Fitting a nanobody to a DUF3846 domain

A protein surface that mixes hydrophobic side chains, acidic groups and the exposed backbone of a strand poses a compound problem: a binder must cover the greasy parts while supplying partners for the polar groups it shields from water. The target here, a DUF3846 domain-containing protein from Betaproteobacteria, presents such a site. All structures and binding effects below are computed predictions, with no experimental measurement behind them.

Target sequence: MLATILYPGGKAESQELPDDEGQRLRLLQDLVGGHLEVVPVPGAQYLVAWEGAKGTTHVVNKAATAMAREAESIPPSDYLAGTVLVVPQGALR

Starting nanobody: QLQLVESGGGLVQAGGSMRLSCAASRNIVDFEVGWHRQAPGKQRELVAKIRRGSTDYADSVKGRFTISRDNTKNTVYLQMNSLKVEDTAVYYCAALDRRAKIRYWGQGTQVTVSS

Predicted starting complex, target first:
């Protein structure tokens, strides 16, 4: 099960996710920097971000924001910040 | 996995009323569900939350707004009365899985209160 890591600078990488649900959740939290906020996108996927990213980090994630706006999963005035993950919806309970 | 869709927003005159709906794609009885709002240039703020019938409200809306849920329809509502221009914002529904520490967001619905 693969996740895509979208960094705020535009770099992307693949990350293999553990099969164990507890280990998988912990890895996702470590990658984004805290507790998860998620929005749906096409292909049965989520965009996953740290719930505190907009409050403590001001670096907009342009690629993730574009994906969320295109999917109409956030309004045009909203944005995603920090490291954002693209994961299959089956990666979360 | 959980999808949330807000509806019911629009334009309303000050002093008026409006009801927002948050429809969930599955049963949400075990989730803490909240309404949040974000006005232009401001931080998102919690407006009201409900878990198993226990409710809590921001001071700015107490006595005017009521959160409720209908578990047979997997829907949470926000009844907004005595609306003020200051209530103008995009309103978002969020559902928190407290065990997994995952907050699922909806897309938001615009509420505009005109004087």
């Amino acid at each position: 099960m693969l996740a895509t890591i979208l960094y705020p600078g535009g770099k992307a990488e693949s990350q293999e996710l553990p099969d164990d649900e507890g280990q998988r959740l912990r890895l996702l939290q470590d990658l984004v920097g805290g507790h998860l906020e998620v929005v749906p996108v096409p292909g049965a996927q989520y965009l996953v971000a740290w719930e505190g990213a907009k409050g403590t980090t001001h670096v907009v994630n342009k690629a993730a924001t574009a994906m969320a706006r295109e999917a109409e999963s956030i309004p045009p005035s909203d944005y995603l910040a920090g490291t954002v993950l693209v994961v299959p919806q089956g990666a979360l309970r | 996995q959980l999808q949330l869709v807000e509806s019911g927003g629009g334009l309303v005159q000050a002093g008026g009323s409006m009801r927002l709906s948050c429809a969930a794609s599955r049963n949400i009885v075990d989730f803490e569900v909240g309404w949040h709002r974000q006005a232009p240039g401001k931080q998102r703020e919690l407006v009201a939350k409900i878990r198993r019938g226990s409710t809590d409200y921001a001071d700015s809306v107490k006595g005017r707004f009521t959160i409720s849920r209908d578990n047979t329809k997997n829907t949470v509502y926000l009844q907004m009365n005595s609306l003020k221009v200051e209530d103008t914002a995009v309103y978002y529904c969020a559902a928190l899985d407290r065990r997994a520490k995952i907050r699922y967001w909806g897309q938001g619905t615009q509420v505009t209160v005109s004087s």

Numbering is sequential along each chain and follows no antibody scheme. In the starting model, the end of the binder's CDR3 loop pairs through its backbone with target L36 and V38. Each mutant is compared with the running best, initially this design.

The first mutant is A100S, at a CDR3 alanine that only grazes target L25 and Q29. The predicted verdict is an improved binder, and the change is kept. Serine grazes the same residues, while binder K101 loses its backbone hydrogen bond to target L36, so the contacts do not explain the gain.

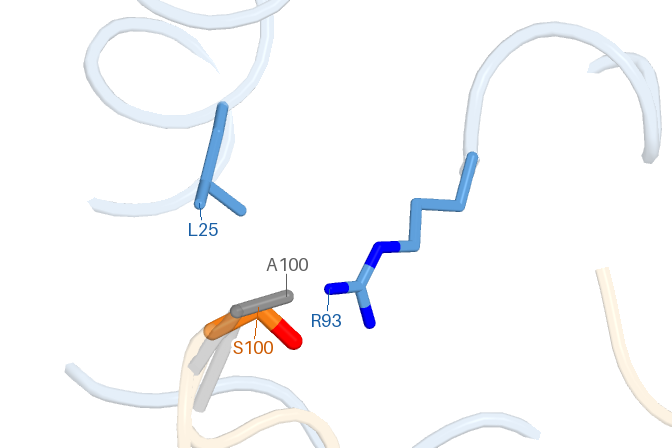
A100S is shown with target L25 and R93, the old side chain in gray, the new in orange and target residues in blue. Each close-up shows one of several predicted models, with close polar atoms joined by dashes; the description keeps to bonds found in a majority of the models.

R103Y replaces a CDR3 arginine that pairs with the backbone of target L36 and V38 and forms a salt bridge to E51. Predicted binding is greatly diminished. No reliable pose emerges, perhaps because a neutral ring cannot answer the target's negative charge.

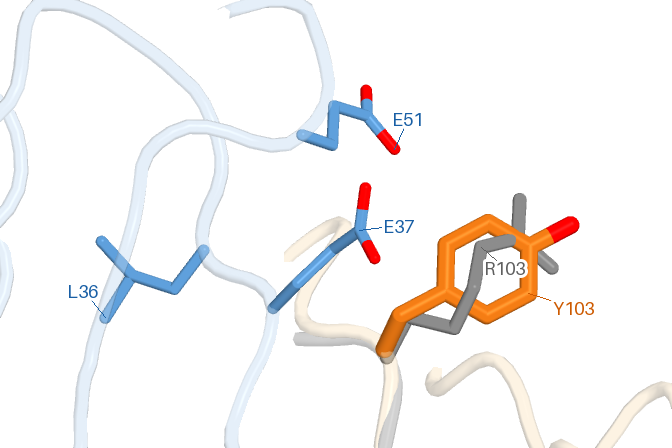
R103Y is laid onto the earlier design's pose beside target L36, E37 and E51.

K101G removes a CDR3 side chain that rests against target H35. There is reason to expect weaker binding. Glycine only brushes target H35 and L36, and binder Q1 loses contact with target Y46. The lysine side chain probably helps to seat the loop.

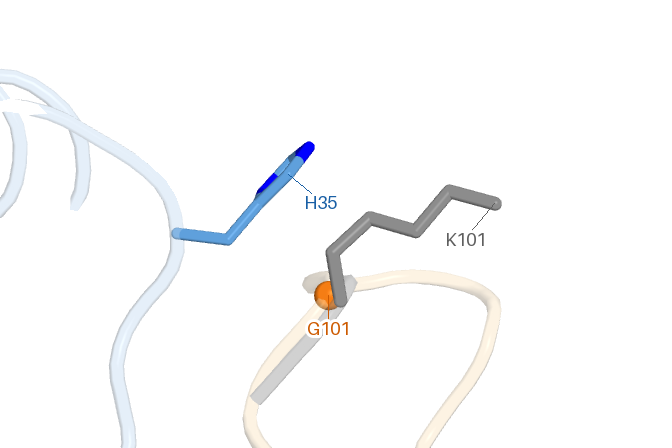
K101G is shown with target H35.

Y104M alters the CDR3 tyrosine lying against target V38 and Y46. The modelled complex is likely far looser than with the running best. Its arrangement is uncertain, which suggests that a flexible chain is a poor substitute for a flat ring here.

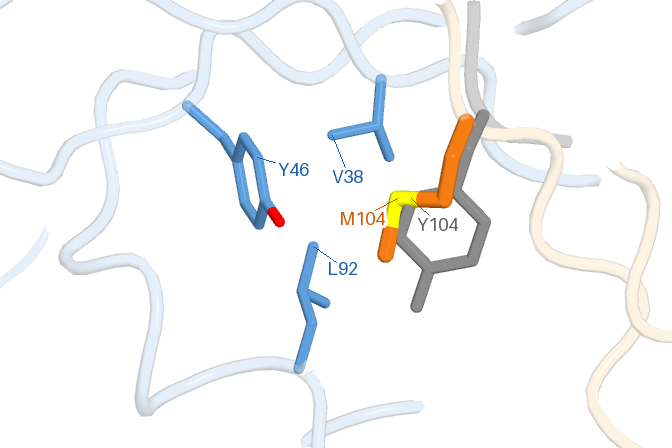
Y104M is shown with target V38, Y46 and L92.

V29N/I102V/Y104W combines three changes. Binder V29, in CDR1, has no steady target contact; I102 sits against target L25, L36, V38 and L92; and Y104 meets target V38 and Y46. Checked in silico, this looks like a large upgrade, and all three changes are carried forward. N29 also lacks a steady contact, and the smaller V102 keeps only target L36, but W104 covers target V38, Y46, L92 and R93. In the binder's framework, Q3 gains a hydrogen bond to target Y46, while Q38 meets target P75 and hydrogen-bonds to D78. The broad indole ring plausibly covers the hydrophobic patch better, though this mutant alone cannot assign credit.

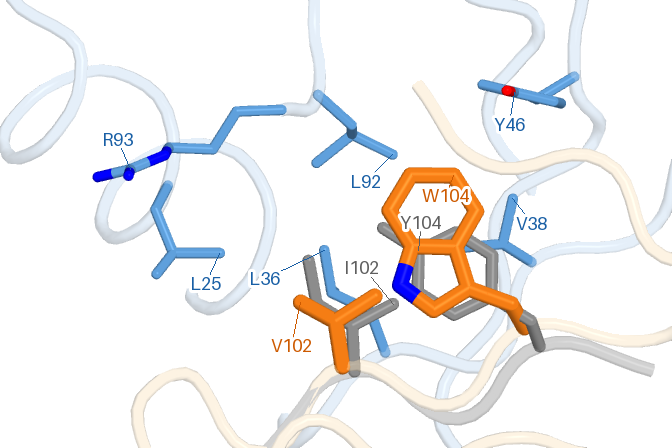
Y104W and I102V are shown with target L25, L36, V38, Y46, L92 and R93.

R103L replaces the arginine, which now lies against target E37 and forms a salt bridge to it, in addition to its backbone pairing. Predicted affinity falls sharply. The mutant cannot be placed with confidence, presumably because leucine offers the carboxylate neither charge nor hydrogen bonds.

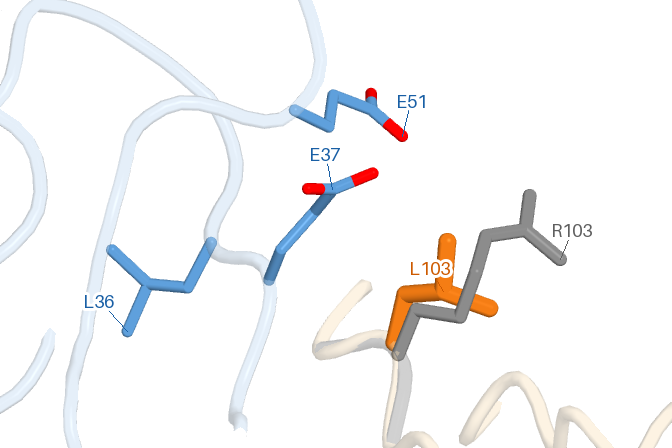
R103L is shown with target L36, E37 and E51.

K101S puts a short, polar residue in place of the lysine against target H35. The computed verdict is a severely impaired binder. Serine still meets H35, but binder R103 loses its packing and salt bridge with target E37, and binder Q38 loses its hydrogen bond to target D78. Touching H35 is apparently not enough; lysine may also help to position its neighbours.

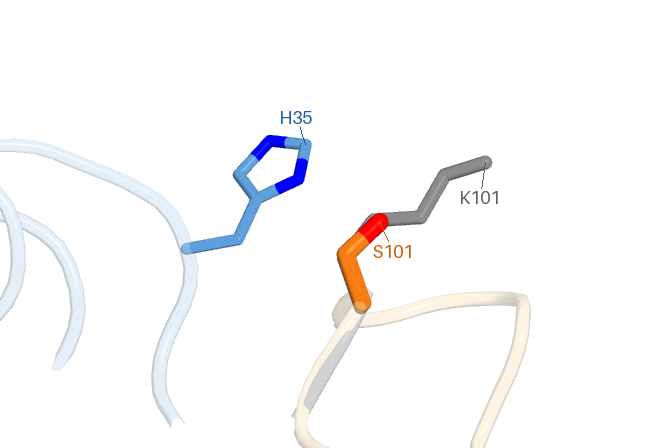
K101S is shown with target H35.

R103K exchanges the arginine paired with target E37 for another positive residue. Binding is predicted to be much diminished. Lysine retains the backbone pairing and the contact with E37, but not the salt bridge. Hydrogen bonds from binder W105 to target E37 and from binder Q38 to target D78 also disappear, although binder Q107 gains packing and a hydrogen bond with target S73. Charge alone seems insufficient: the reach and flat shape of arginine's guanidinium group probably matter too.

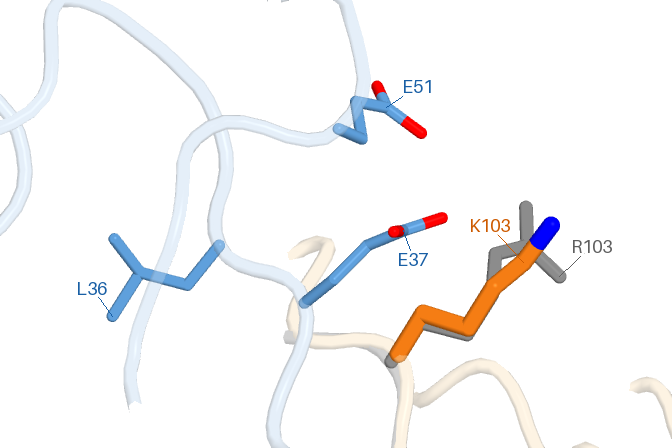
R103K is shown with target L36, E37 and E51.

W104Y restores tyrosine where tryptophan spans target V38, Y46, L92 and R93. Binding is expected to be weaker. Tyrosine reaches only V38 and Y46, and the framework contacts gained earlier by binder Q3 and Q38 vanish. New packing of binder V102 against target V38 and L92, and of binder Q107 against target S73, does not make up the loss. This reversal isolates position 104 and credits tryptophan with at least part of the triple mutant's gain, probably through its larger surface.

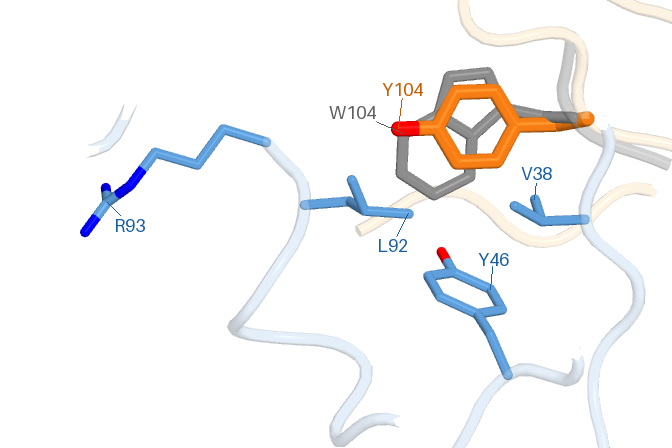
W104Y is shown with target V38, Y46, L92 and R93.

R99E/K101L/W104V changes a CDR3 arginine with no steady target contact, the lysine against target H35, and the tryptophan over target V38, Y46, L92 and R93. The predicted complex is likely much looser than with the running best, and no dependable binding mode is found. Loss of the ring is a plausible cause, but it cannot be separated from the charge reversal or the loss of lysine.

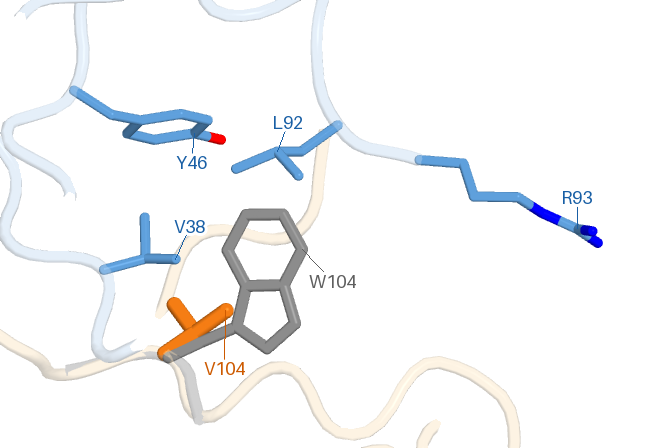
W104V is laid onto the earlier design's pose beside target V38, Y46, L92 and R93.

K101L/V102Y/W104Q changes the same lysine and tryptophan, along with the valine that touches target L36. In silico, this looks like a large downgrade. The model settles on no convincing pose. Tyrosine may crowd position 102, and polar glutamine may cover the hydrophobic patch poorly, but no single change can be blamed.

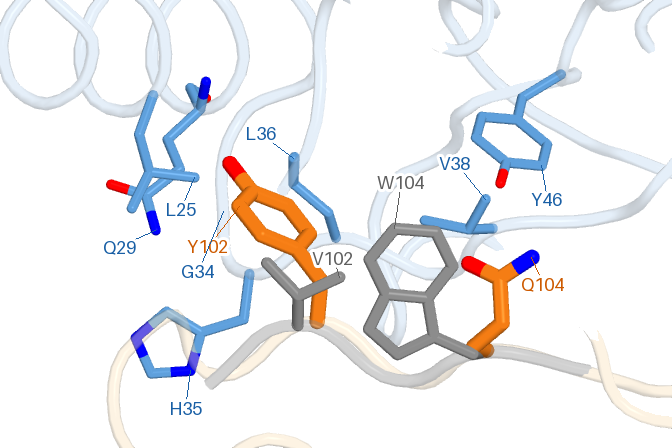
W104Q and V102Y are laid onto the earlier design's pose among target residues including L25, L36, V38 and Y46.

F31Y adds a hydroxyl to a CDR1 phenylalanine that makes no steady contact with the target. Predicted affinity increases, and this mutant becomes the running best. Tyrosine makes no steady contact either, so the interface offers no explanation.

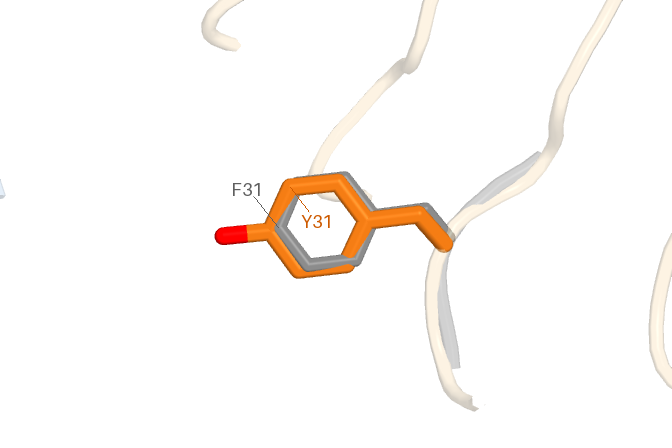
F31Y is shown with no target residue close enough to be drawn.

R103L is now made in this background, where the arginine pairs with the target strand and forms salt bridges to both E37 and E51. The predicted verdict is a greatly impaired binder. Again there is no trustworthy pose, consistent with a hydrophobic side chain leaving those acids without a partner.

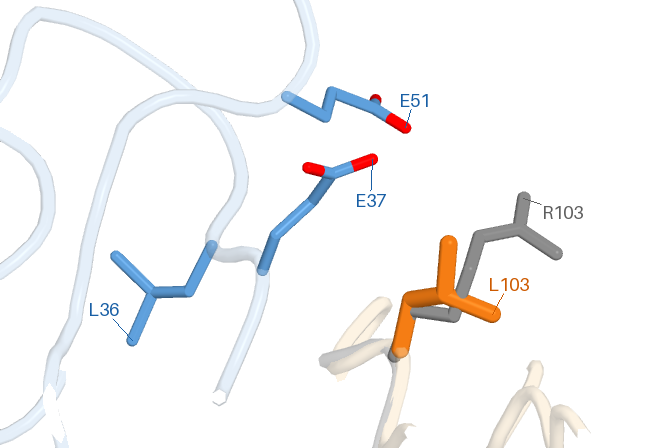
R103L is shown with target L36, E37 and E51.

D97S/S100G/R103K alters a CDR3 aspartate with no steady target contact, the serine that skims target L25 and Q29, and the arginine bridging target E37 and E51. Computed binding is sharply diminished, and the binder's placement is unresolved. The earlier result for R103K alone suggests that it could account for this, leaving the effects of the other two changes unknown.

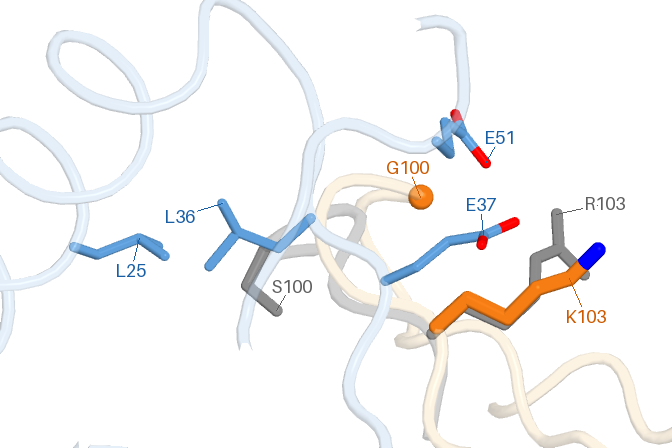
R103K and S100G are shown with target L25, L36, E37 and E51.

R103Y puts tyrosine in place of that same bridging arginine. There is reason to expect far weaker binding. No credible pose is obtained, which suggests that the changes accumulated elsewhere have not relieved the dependence on arginine.

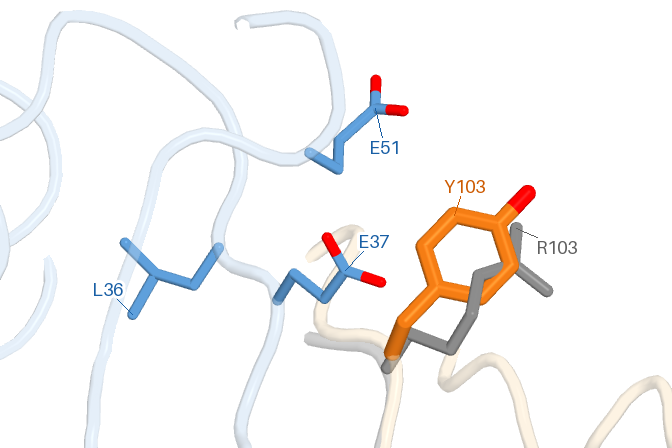
R103Y is shown with target L36, E37 and E51.

K101Y introduces a ring where lysine meets target H35. The modelled complex is likely far looser than with the running best. Tyrosine still lies against H35, while binder Q38 loses its hydrogen bond to target D78. So small a difference hardly explains the drop; lysine's positive charge may be useful near this acidic site.

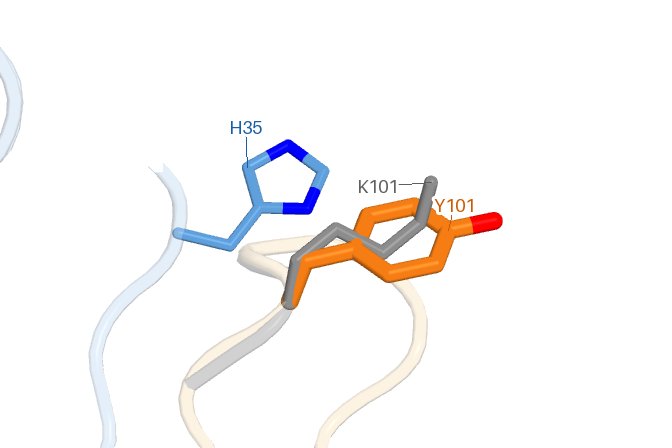
K101Y is shown with target H35.

The best design overall is V29N/F31Y/A100S/I102V/Y104W. It is predicted to bind far better than the start, and its interface is modelled with confidence.

Final sequence: QLQLVESGGGLVQAGGSMRLSCAASRNINDYEVGWHRQAPGKQRELVAKIRRGSTDYADSVKGRFTISRDNTKNTVYLQMNSLKVEDTAVYYCAALDRRSKVRWWGQGTQVTVSS

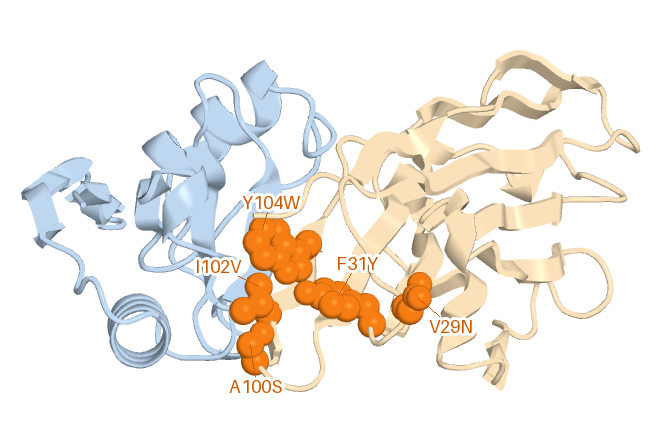
The whole final complex is shown with the target in pale blue, the binder in pale orange and the side chains that differ from the start as orange spheres.

For this target, the predictions favor a binder that pairs its backbone with target L36 and V38 through positions 103 and 105, then matches each side chain to the surface beside that strand. They favor arginine at 103 for target E37 and E51, lysine at 101 against target H35, and a broad aromatic ring at 104, preferably tryptophan, over target V38, Y46, L92 and R93. A branched hydrophobic residue, valine or isoleucine, serves at 102 against target L36. The binder's framework adds polar support, notably from W105 to target E37 and from Q38 to target D78. Binder S100 and Y31 are favored for unexplained reasons, while the separate worth of V29N and I102V is untested. The changes to avoid, by these predictions, are leucine, tyrosine or even lysine at 103; glycine, serine or tyrosine at 101; and loss of the ring at 104.